# An antibody Fv against a Halalkalicoccus zinc finger protein

The target was the small CPxCG-related zinc finger protein from Halalkalicoccus.

Target sequence: MPTYALTPIEDLGIEIDRDDPEITILVGEPDMESFVEGGGDTTYVCGDCGATILKDVERGAIGNLGFECIGCGTVLYLPAHDD

Starting Fv, numbered sequentially along each chain: VH: EVKLHQSGAELVNPGASVKISCKAPGYTFTNKNIEWVKQRPGHGLEWIGEIDLKNGKANYNEKFKDKATFTADTSSNTAYMQLSSLTSDDSAVYYCAKGSFHYWGQGTTVTVSS VL: DIELTQSPSSMYASLGERVTITCKASQDIMGILNWFQQKPGKSPKTLIYHTDKLMDGVPSRFSGSGSGQDYSLIISSLEFEDMGIYYCLQIFLFPRTFGGGTKLELK

This is the structural model for those sequences.
């Protein structure tokens, strides 16, 4: 059951244009445990704080999306492919 | 504004291949993916897949994995889609898009002679 | 694959009328849904991204709303230039999928 750490978007050299963002960033609700759960065996956690972002999802089904970490607020990036 | 420029219309024979280009002019986007979409009457719009212009990696809709091949020229910000073994079902308008579909190309009409 | 069902498939409306077009997803898509317009013989033009955010240059009479599986595009006061076909598009899961379109015609 693989677990992968998502990299903060700023550490990837990706700039966010809030006025016309090309990358969609999901922002979680308070007390949310993860953005998505189920459908596979792969878990993604925040690379800064370890909070669960996506739990037991199908690897490769979700990508080219940003996630604001529900634990620490760091904006994380999930690419379309495993690099 | 941002404009994606696609190659011109193609009239081709069944069984042939065609290669469509999509040029993103010199502006660097944070999302470097080029999306490819097929549109024809009665079938709506279909996502063919995407290619990352930075590293050349492609992600295909399973439906099109044996039909389309993506390549990219990172130095010219140009993506390519090759369609192989053409049939009349491949006659359509093909679009590229960028920035999570914020910006679209003008379309390339492919007509496969019957 | 996520199915997007647009309603209605076509409609007639008068200038100045409020128009609502809906898009229903077969599962939760977390608000990651775009709306685009296509006029005959033209390329698509994205109007709204991420449920309710307007692209630059899109008139304020366009708005979007929704969450989970249910999304709407609203034109508050229809203008002649708004005729065309409207599509929803989800970018949450691969493969990306499109609604069947809503053709908006002048009454």
């Amino acid at each position: 059951m693989p677990t992968y750490a998502l990299t903060p978007i700023e550490d990837l050299g990706i700039e966010i244009d809030r006025d016309d963002p090309e990358i969609t960033i999901l922002v979680g609700e308070p007390d949310m445990e993860s953005f998505v759960e189920g459908g596979g065996d792969t878990t993604y956690v925040c690379g800064d704080c370890g909070a669960t972002i996506l739990k037991d999802v199908e690897r490769g089904a979700i990508g080219n999306l940003g996630f604001e970490c529900i634990g620490c607020g760091t904006v994380l990036y999930l690419p379309a492919h495993d690099d | 504004e941002v404009k994606l420029h696609q190659s011109g219309a193609e009239l081709v024979n069944p069984g042939a291949s065609v290669k469509i280009s999509c040029k993103a002019p010199g502006y660097t986007f944070t999302n470097k993916n080029i999306e490819w979409v097929k549109q024809r009457p009665g079938h709506g719009l279909e996502w063919i897949g995407e290619i990352d212009l930075k590293n050349g990696k492609a992600n295909y809709n399973e439906k099109f994995k044996d039909k389309a091949t993506f390549t990219a020229d990172t130095s010219s910000n140009t993506a390519y889609m090759q369609l192989s073994s053409l049939t009349s079902d491949d006659s359509a308008v093909y679009y590229c898009a960028k920035g999570s579909f914020h910006y679209w190309g003008q379309g390339t009409t492919v007509t496969v002679s019957s | 694959d996520i199915e997007l069902t647009q309603s209605p498939s076509s409609m007639y409306a008068s200038l100045g009328e409020r128009v609502t077009i809906t898009c229903k997803a077969s599962q939760d898509i977390m608000g990651i849904l775009n709306w685009f317009q296509q006029k005959p013989g033209k390329s698509p033009k994205t109007l709204i991204y991420h449920t309710d955010k307007l692209m630059d240059g899109v008139p304020s009479r366009f708005s979007g709303s929704g969450s989970g599986q249910d999304y709407s595009l609203i034109i508050s006061s229809l203008e002649f230039e708004d005729m065309g076909i409207y599509y929803c598009l989800q970018i949450f899961l691969f493969p990306r999928t499109f609604g069947g379109g809503t053709k908006l015609e002048l009454k």

All structures and binding outcomes here were predicted by computation, and none was measured.

## The CDR3 loops and CDR-H1

The first candidate, with isoleucine in place of light-chain Arg96 in CDR-L3, was predicted to bind about as well as the starting design, which remained the template. Arginine had hydrogen-bonded to the backbone of target Gly63, whereas isoleucine made no lasting contact. That bond therefore seemed dispensable, at least with a bulky replacement.

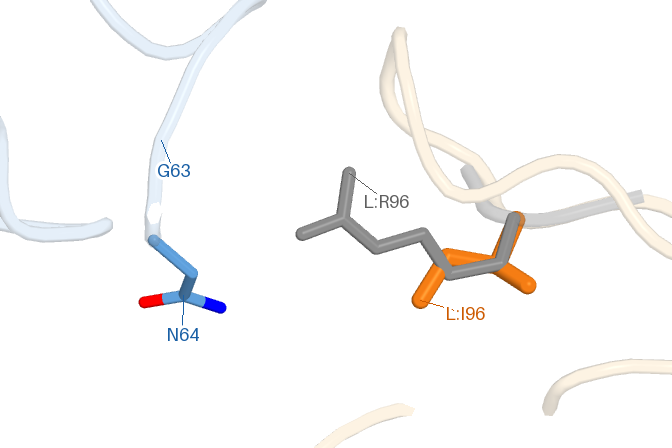
Isoleucine (orange) in place of light-chain Arg96 (gray), with target Gly63 and Asn64 in blue. Here and below, any dashes link polar atoms that lie close in one sampled model; the text goes by what most predictions agree on, which may be fewer bonds.

With arginine in place of heavy-chain Gly99 in CDR-H3, modelled binding was weaker than the template's. Glycine had only grazed target Glu22, and the arginine could not be placed reliably, so the contacts did not explain the loss.

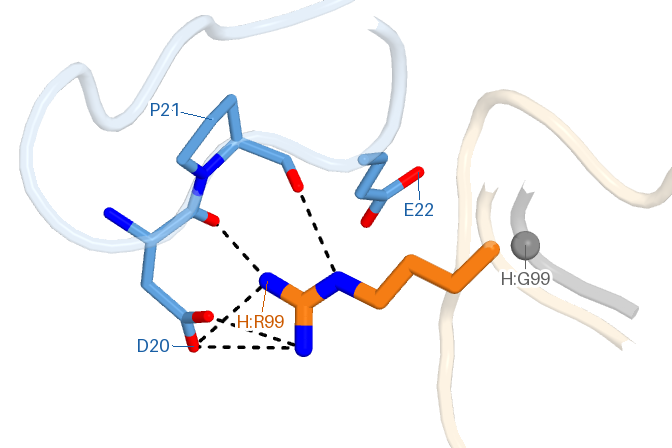
Arginine in place of heavy-chain Gly99, with target Asp20, Pro21 and Glu22.

Phenylalanine in place of heavy-chain Ser100 in CDR-H3 left predicted binding essentially unaffected and was not kept. Serine's hydrogen bond to the backbone of target Glu22 gave way to packing against target Glu22 and Leu65. Elsewhere, a hydrogen bond to target Thr24 appeared while those to target Gly63 and Asn64 vanished, so gains and losses may have cancelled.

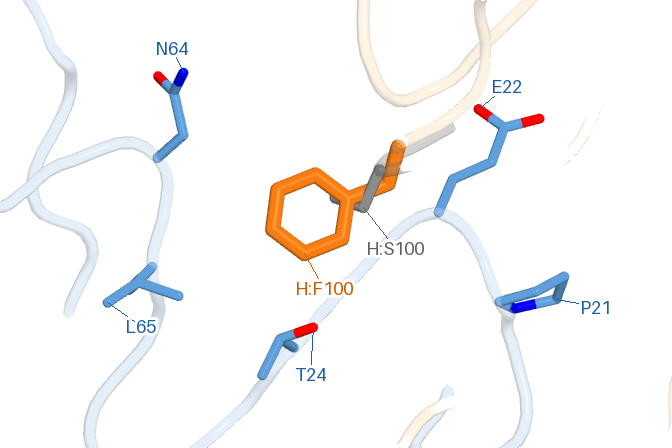
Phenylalanine in place of heavy-chain Ser100, with target Glu22, Thr24, Asn64 and Leu65.

For lysine in place of heavy-chain Thr30 in CDR-H1, the computed result was a gain in binding, and this candidate became the template. Threonine had rested against target Ile14 and Glu15. Lysine lay against target Asp20 and Ile23, formed a salt bridge with that aspartate, and hydrogen-bonded through its backbone to target Glu22. A long, positive side chain probably suited this acidic loop, outweighing a lost hydrogen bond between heavy-chain Asn33 and target Asn64.

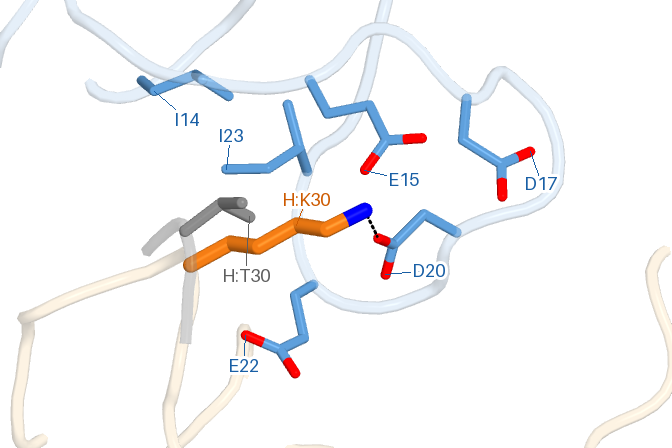
Lysine in place of heavy-chain Thr30, with target Ile14, Glu15, Asp20, Glu22 and Ile23.

On the new template, swapping in arginine in place of heavy-chain Gly99 made the Fv a much weaker predicted binder. Glycine had lightly brushed target Pro21 and Glu22, and the arginine's position was again uncertain. Crowding or a disturbed CDR-H3 backbone was plausible, but the contacts established neither.

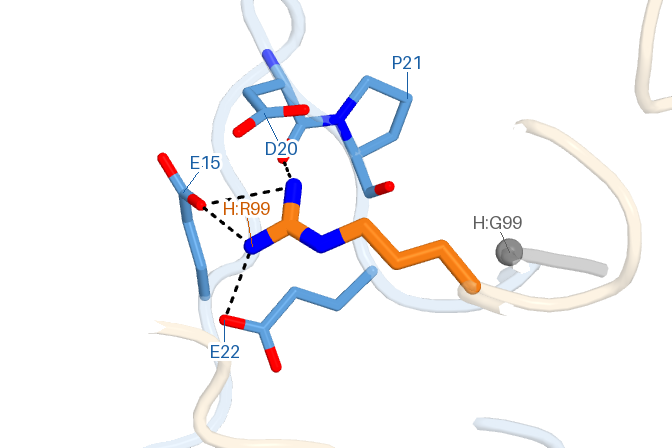
Arginine in place of heavy-chain Gly99, with target Glu15, Asp20, Pro21 and Glu22.

The candidate with tyrosine in place of light-chain Leu93 in CDR-L3 was predicted to bind far more strongly, and it took over as the template. Leucine had packed against target Ile62, while tyrosine covered target Ala61 too. Neighbouring light-chain Phe92 gained target Leu65 and Phe67, and light-chain Met30 gained target Phe35. The broad ring may have seated the light chain better on this hydrophobic surface, despite the loss of a salt bridge between heavy-chain Lys57 and target Asp83.

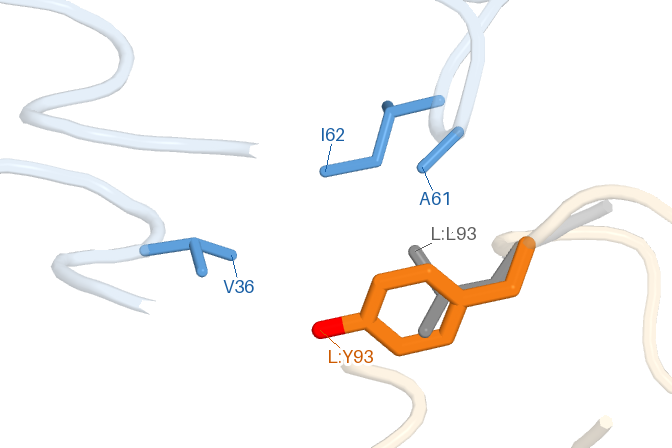
Tyrosine in place of light-chain Leu93, with target Val36, Ala61 and Ile62.

The bottom line on asparagine in place of heavy-chain Gly99 was poorer predicted binding, and the swap was dropped. Asparagine packed against target Glu22, which glycine had hardly reached. However, heavy-chain Asn31 lost its hydrogen bond to that residue's backbone, and light-chain Tyr49 lost contacts with target Asp19 and Pro21. Even a modest side chain here apparently unsettled the surrounding interface.

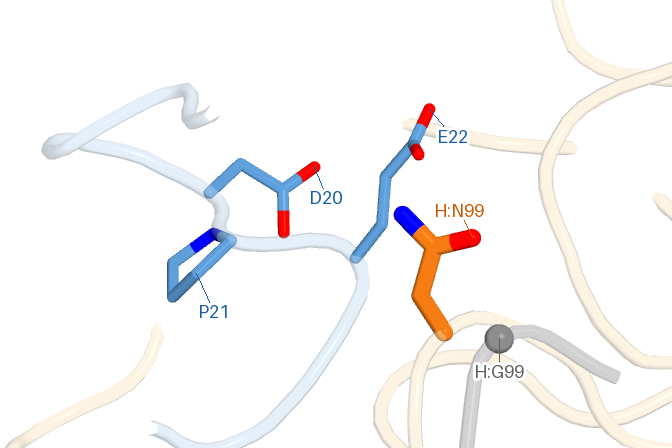
Asparagine in place of heavy-chain Gly99, with target Asp20, Pro21 and Glu22.

Arginine in place of heavy-chain Gly99 was examined on this template too, and the result was a large loss of computed binding. This time arginine formed a salt bridge with target Asp20, hydrogen-bonded to its backbone and packed against target Glu22, where glycine had made only glancing contact. These attractive contacts did not account for the outcome. Glycine stayed, its small size or backbone freedom presumably mattering more than charge pairing.

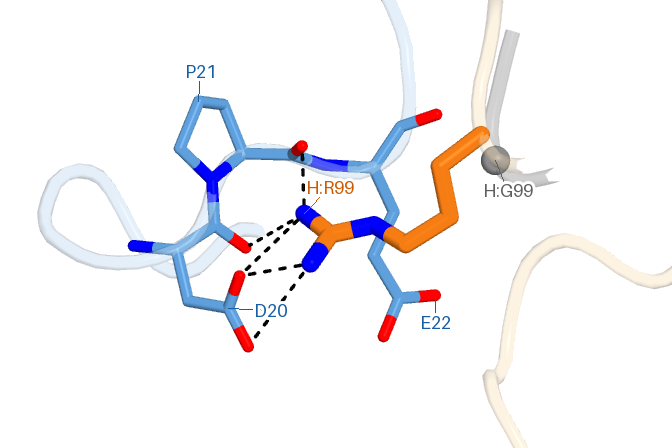
Arginine in place of heavy-chain Gly99, with target Asp20, Pro21 and Glu22.

## CDR-H2 and CDR-L3 around target Ala61 to Asn64

Putting glycine in place of heavy-chain Glu50 in CDR-H2 gave an about equally good predicted binder, and the template was unchanged. Glutamate's hydrogen bond to target Asn64 disappeared, and glycine had no stable contact of its own. Compensation may have come from heavy-chain Asn33, which now leaned on that asparagine, and heavy-chain Lys57, which regained packing with target His81 and its salt bridge with target Asp83.

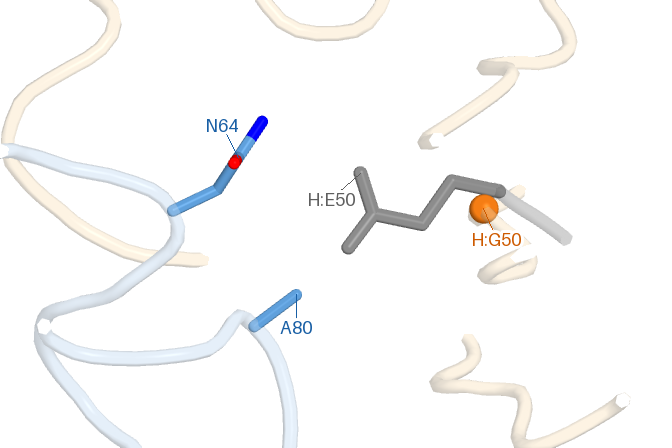
Glycine in place of heavy-chain Glu50, with target Asn64 and Ala80.

With tyrosine in place of light-chain Phe94 in CDR-L3, the candidate was expected to bind less strongly than the template and was set aside. Both residues made a backbone-to-backbone hydrogen bond with target Ala61 and packed against target Ala61, Ile62, Gly63 and Ala80. Tyrosine added a hydrogen bond to target Asn64, but bonds to target Asp19 and Glu22 were lost elsewhere. Accommodating the hydroxyl may have shifted the Fv or cost more in desolvation than the new bond repaid.

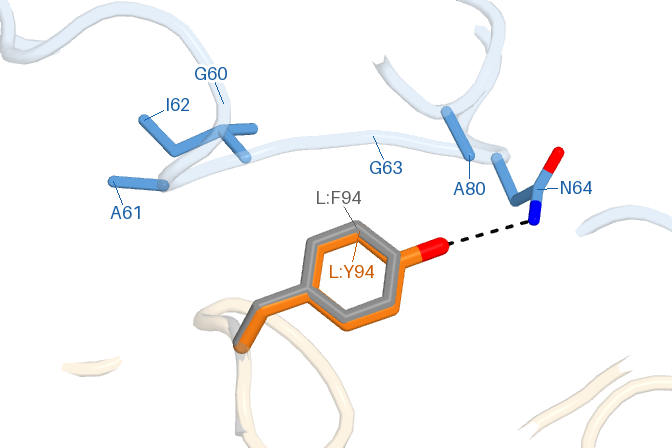
Tyrosine in place of light-chain Phe94, with target Ala61, Ile62, Gly63, Asn64 and Ala80.

Serine in place of light-chain Tyr93 meant much poorer modelled binding, so tyrosine was retained. The ring had covered target Ala61 and Ile62, whereas serine scarcely reached the alanine. Light-chain Phe92 also lost target Leu65 and Phe67, the contacts it had gained when tyrosine arrived. This reversal supported the idea that a large ring here helped position its neighbour.

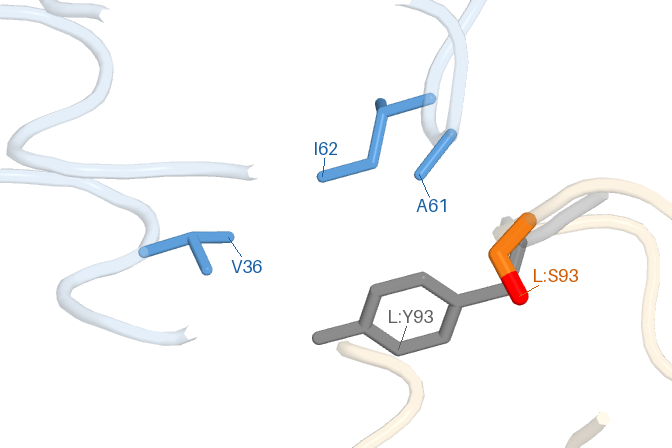
Serine in place of light-chain Tyr93, with target Val36, Ala61 and Ile62.

## The light-chain loops and the target's C-terminal tail

For valine in place of light-chain Ile32 in CDR-L1, the prediction was a gain in binding, and the swap joined the template. Valine, one carbon smaller, kept the packing against target Thr24 and Leu26. The additions lay elsewhere: heavy-chain Lys30 hydrogen-bonded to the backbone of target Glu15, the backbone of heavy-chain Ala58 bonded to target His81, and heavy-chain His102 met target Glu22. The smaller side chain perhaps let the whole Fv settle more closely.

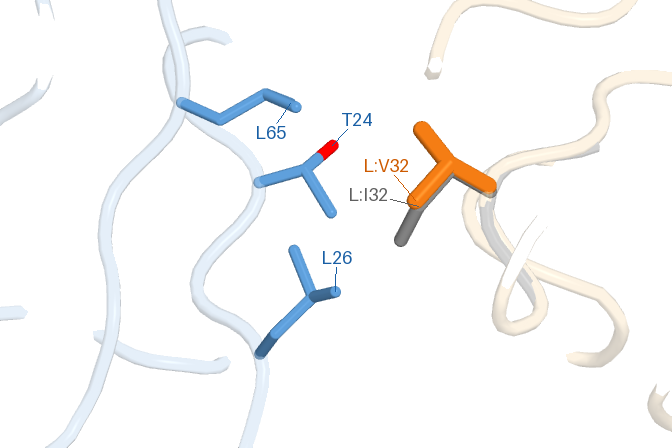
Valine in place of light-chain Ile32, with target Thr24, Leu26 and Leu65.

A candidate carrying glycine in place of light-chain Arg96 was computed to bind far less strongly than the template and was discarded. The hydrogen bond to the backbone of target Gly63 went, along with some CDR-H1 contacts to target Glu15 and Glu22. Isoleucine had given up the same bond without penalty on an earlier template, so the likelier cause was lost bulk or a floppier CDR-L3.

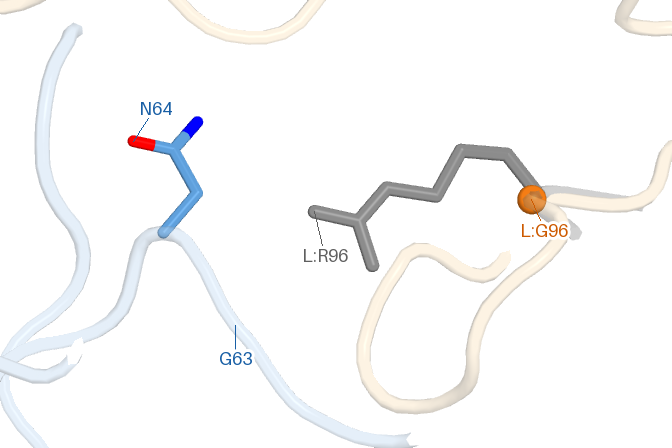
Glycine in place of light-chain Arg96, with target Gly63 and Asn64.

The verdict on glycine in place of heavy-chain Lys57 in CDR-H2 was poorer predicted binding, and lysine stayed. It had lain against target His81 and hydrogen-bonded to the backbone of target Asp83, while glycine merely skimmed the histidine. A long, positive side chain seemed useful for holding the target's acidic tail, although contacts also shifted around CDR-H1.

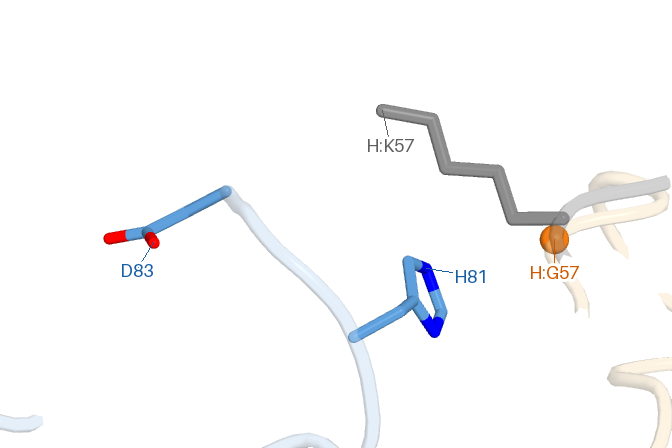
Glycine in place of heavy-chain Lys57, with target His81 and Asp83.

Threonine in place of heavy-chain Ala58, also in CDR-H2, came out roughly level with the template in computed binding and was not adopted. Alanine's backbone hydrogen bond to target His81 was replaced by a faint contact with target Asp82, suggesting that this bond contributed little by itself.

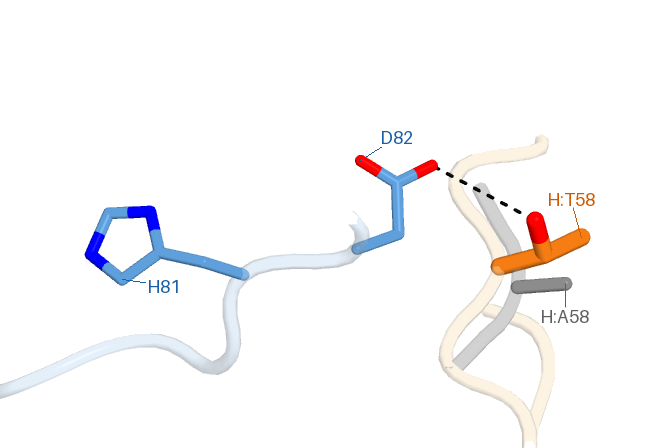
Threonine in place of heavy-chain Ala58, with target His81 and Asp82.

Swapping in tryptophan in place of light-chain Phe92 in CDR-L3 left a much weaker predicted binder, so phenylalanine remained. Both rings touched target Leu26, Val36, Ile62, Leu65 and Phe67, so the local contacts offered no explanation. Farther away, heavy-chain Phe29 and Lys30 lost contacts while heavy-chain Lys32 gained a salt bridge with target Glu22. The larger ring may have pushed the Fv into a less favourable fit.

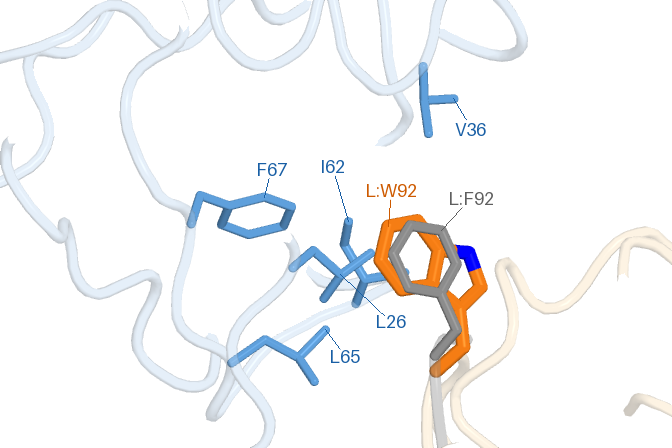
Tryptophan in place of light-chain Phe92, with target Leu26, Val36, Ile62, Leu65 and Phe67.

## The CDR2 loops at target Pro21 and Asn64

With arginine in place of light-chain Met55 in CDR-L2, modelled binding was about as strong as the template's, and the swap was not carried forward. Methionine had rested on target Pro21, while arginine found no consistent partner. Heavy-chain His102 traded packing against target Glu22 for a hydrogen bond to the proline's backbone, possibly offsetting the lost contact.

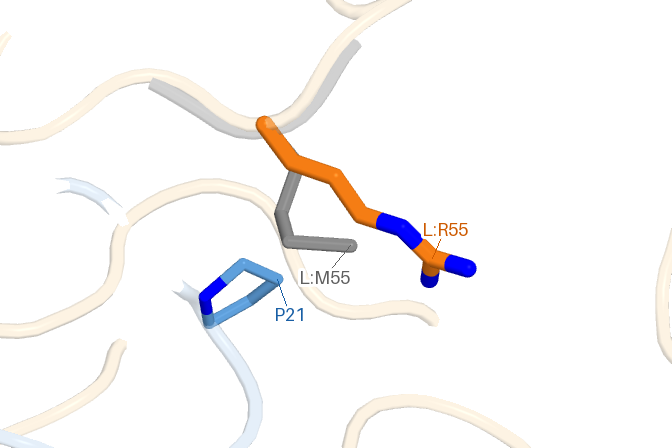
Arginine in place of light-chain Met55, with target Pro21.

Tryptophan in place of heavy-chain Glu50 brought much poorer predicted binding and was rejected. The hydrogen bond to target Asn64 gave way to packing against target Asn64 and Ala80, while heavy-chain Lys30 lost contacts with target Ile14, Glu15 and Asp20. Since glycine had been tolerated here, excess bulk was a likelier cause than the missing bond.

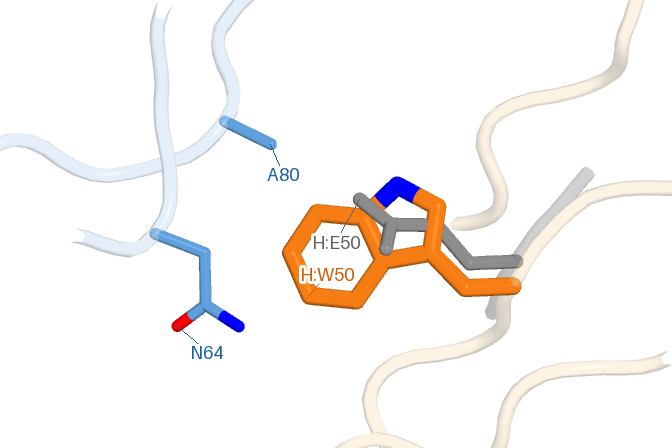
Tryptophan in place of heavy-chain Glu50, with target Asn64 and Ala80.

## The whole interface

The best design combined lysine in place of heavy-chain Thr30, tyrosine in place of light-chain Leu93 and valine in place of light-chain Ile32. It was predicted to bind far better than the starting Fv, with a confidently modelled interface.

Final Fv: VH: EVKLHQSGAELVNPGASVKISCKAPGYTFKNKNIEWVKQRPGHGLEWIGEIDLKNGKANYNEKFKDKATFTADTSSNTAYMQLSSLTSDDSAVYYCAKGSFHYWGQGTTVTVSS VL: DIELTQSPSSMYASLGERVTITCKASQDIMGVLNWFQQKPGKSPKTLIYHTDKLMDGVPSRFSGSGSGQDYSLIISSLEFEDMGIYYCLQIFYFPRTFGGGTKLELK

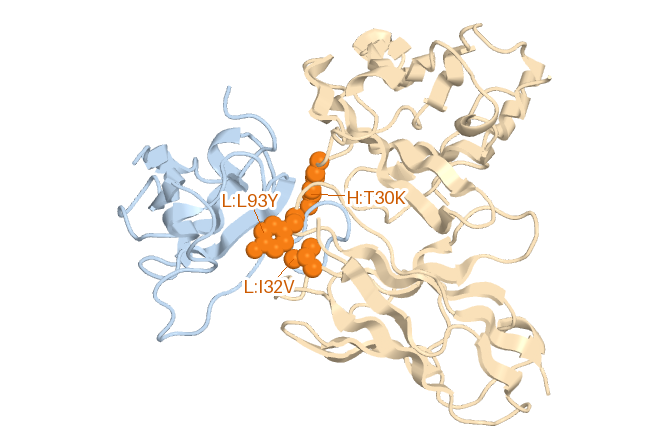
The whole final complex, with the target pale blue, the binder pale orange and side chains differing from the start as orange spheres.

The predictions favoured a binder that held two surfaces at once. The hydrophobic patch around target Leu26, Val36, Ile62, Leu65 and Phe67 was best served by an aromatic run of light-chain Phe92, Tyr93 and Phe94, with a compact valine at light-chain position 32. The acidic loop around target Asp20 preferred lysine at heavy-chain position 30 and glycine at heavy-chain position 99. Heavy-chain Lys57 at the target's tail and a substantial side chain at light-chain position 96 appeared to provide support.

The predictions argued against asparagine or arginine at heavy-chain position 99, tryptophan at heavy-chain position 50 or light-chain position 92, and a hydroxyl on light-chain Phe94. They also disfavoured shrinking light-chain Tyr93 to serine, or cutting light-chain Arg96 or heavy-chain Lys57 back to glycine. An added hydrogen bond or salt bridge did not by itself ensure better predicted binding, which seemed to depend more on side chains sized to keep both surfaces engaged.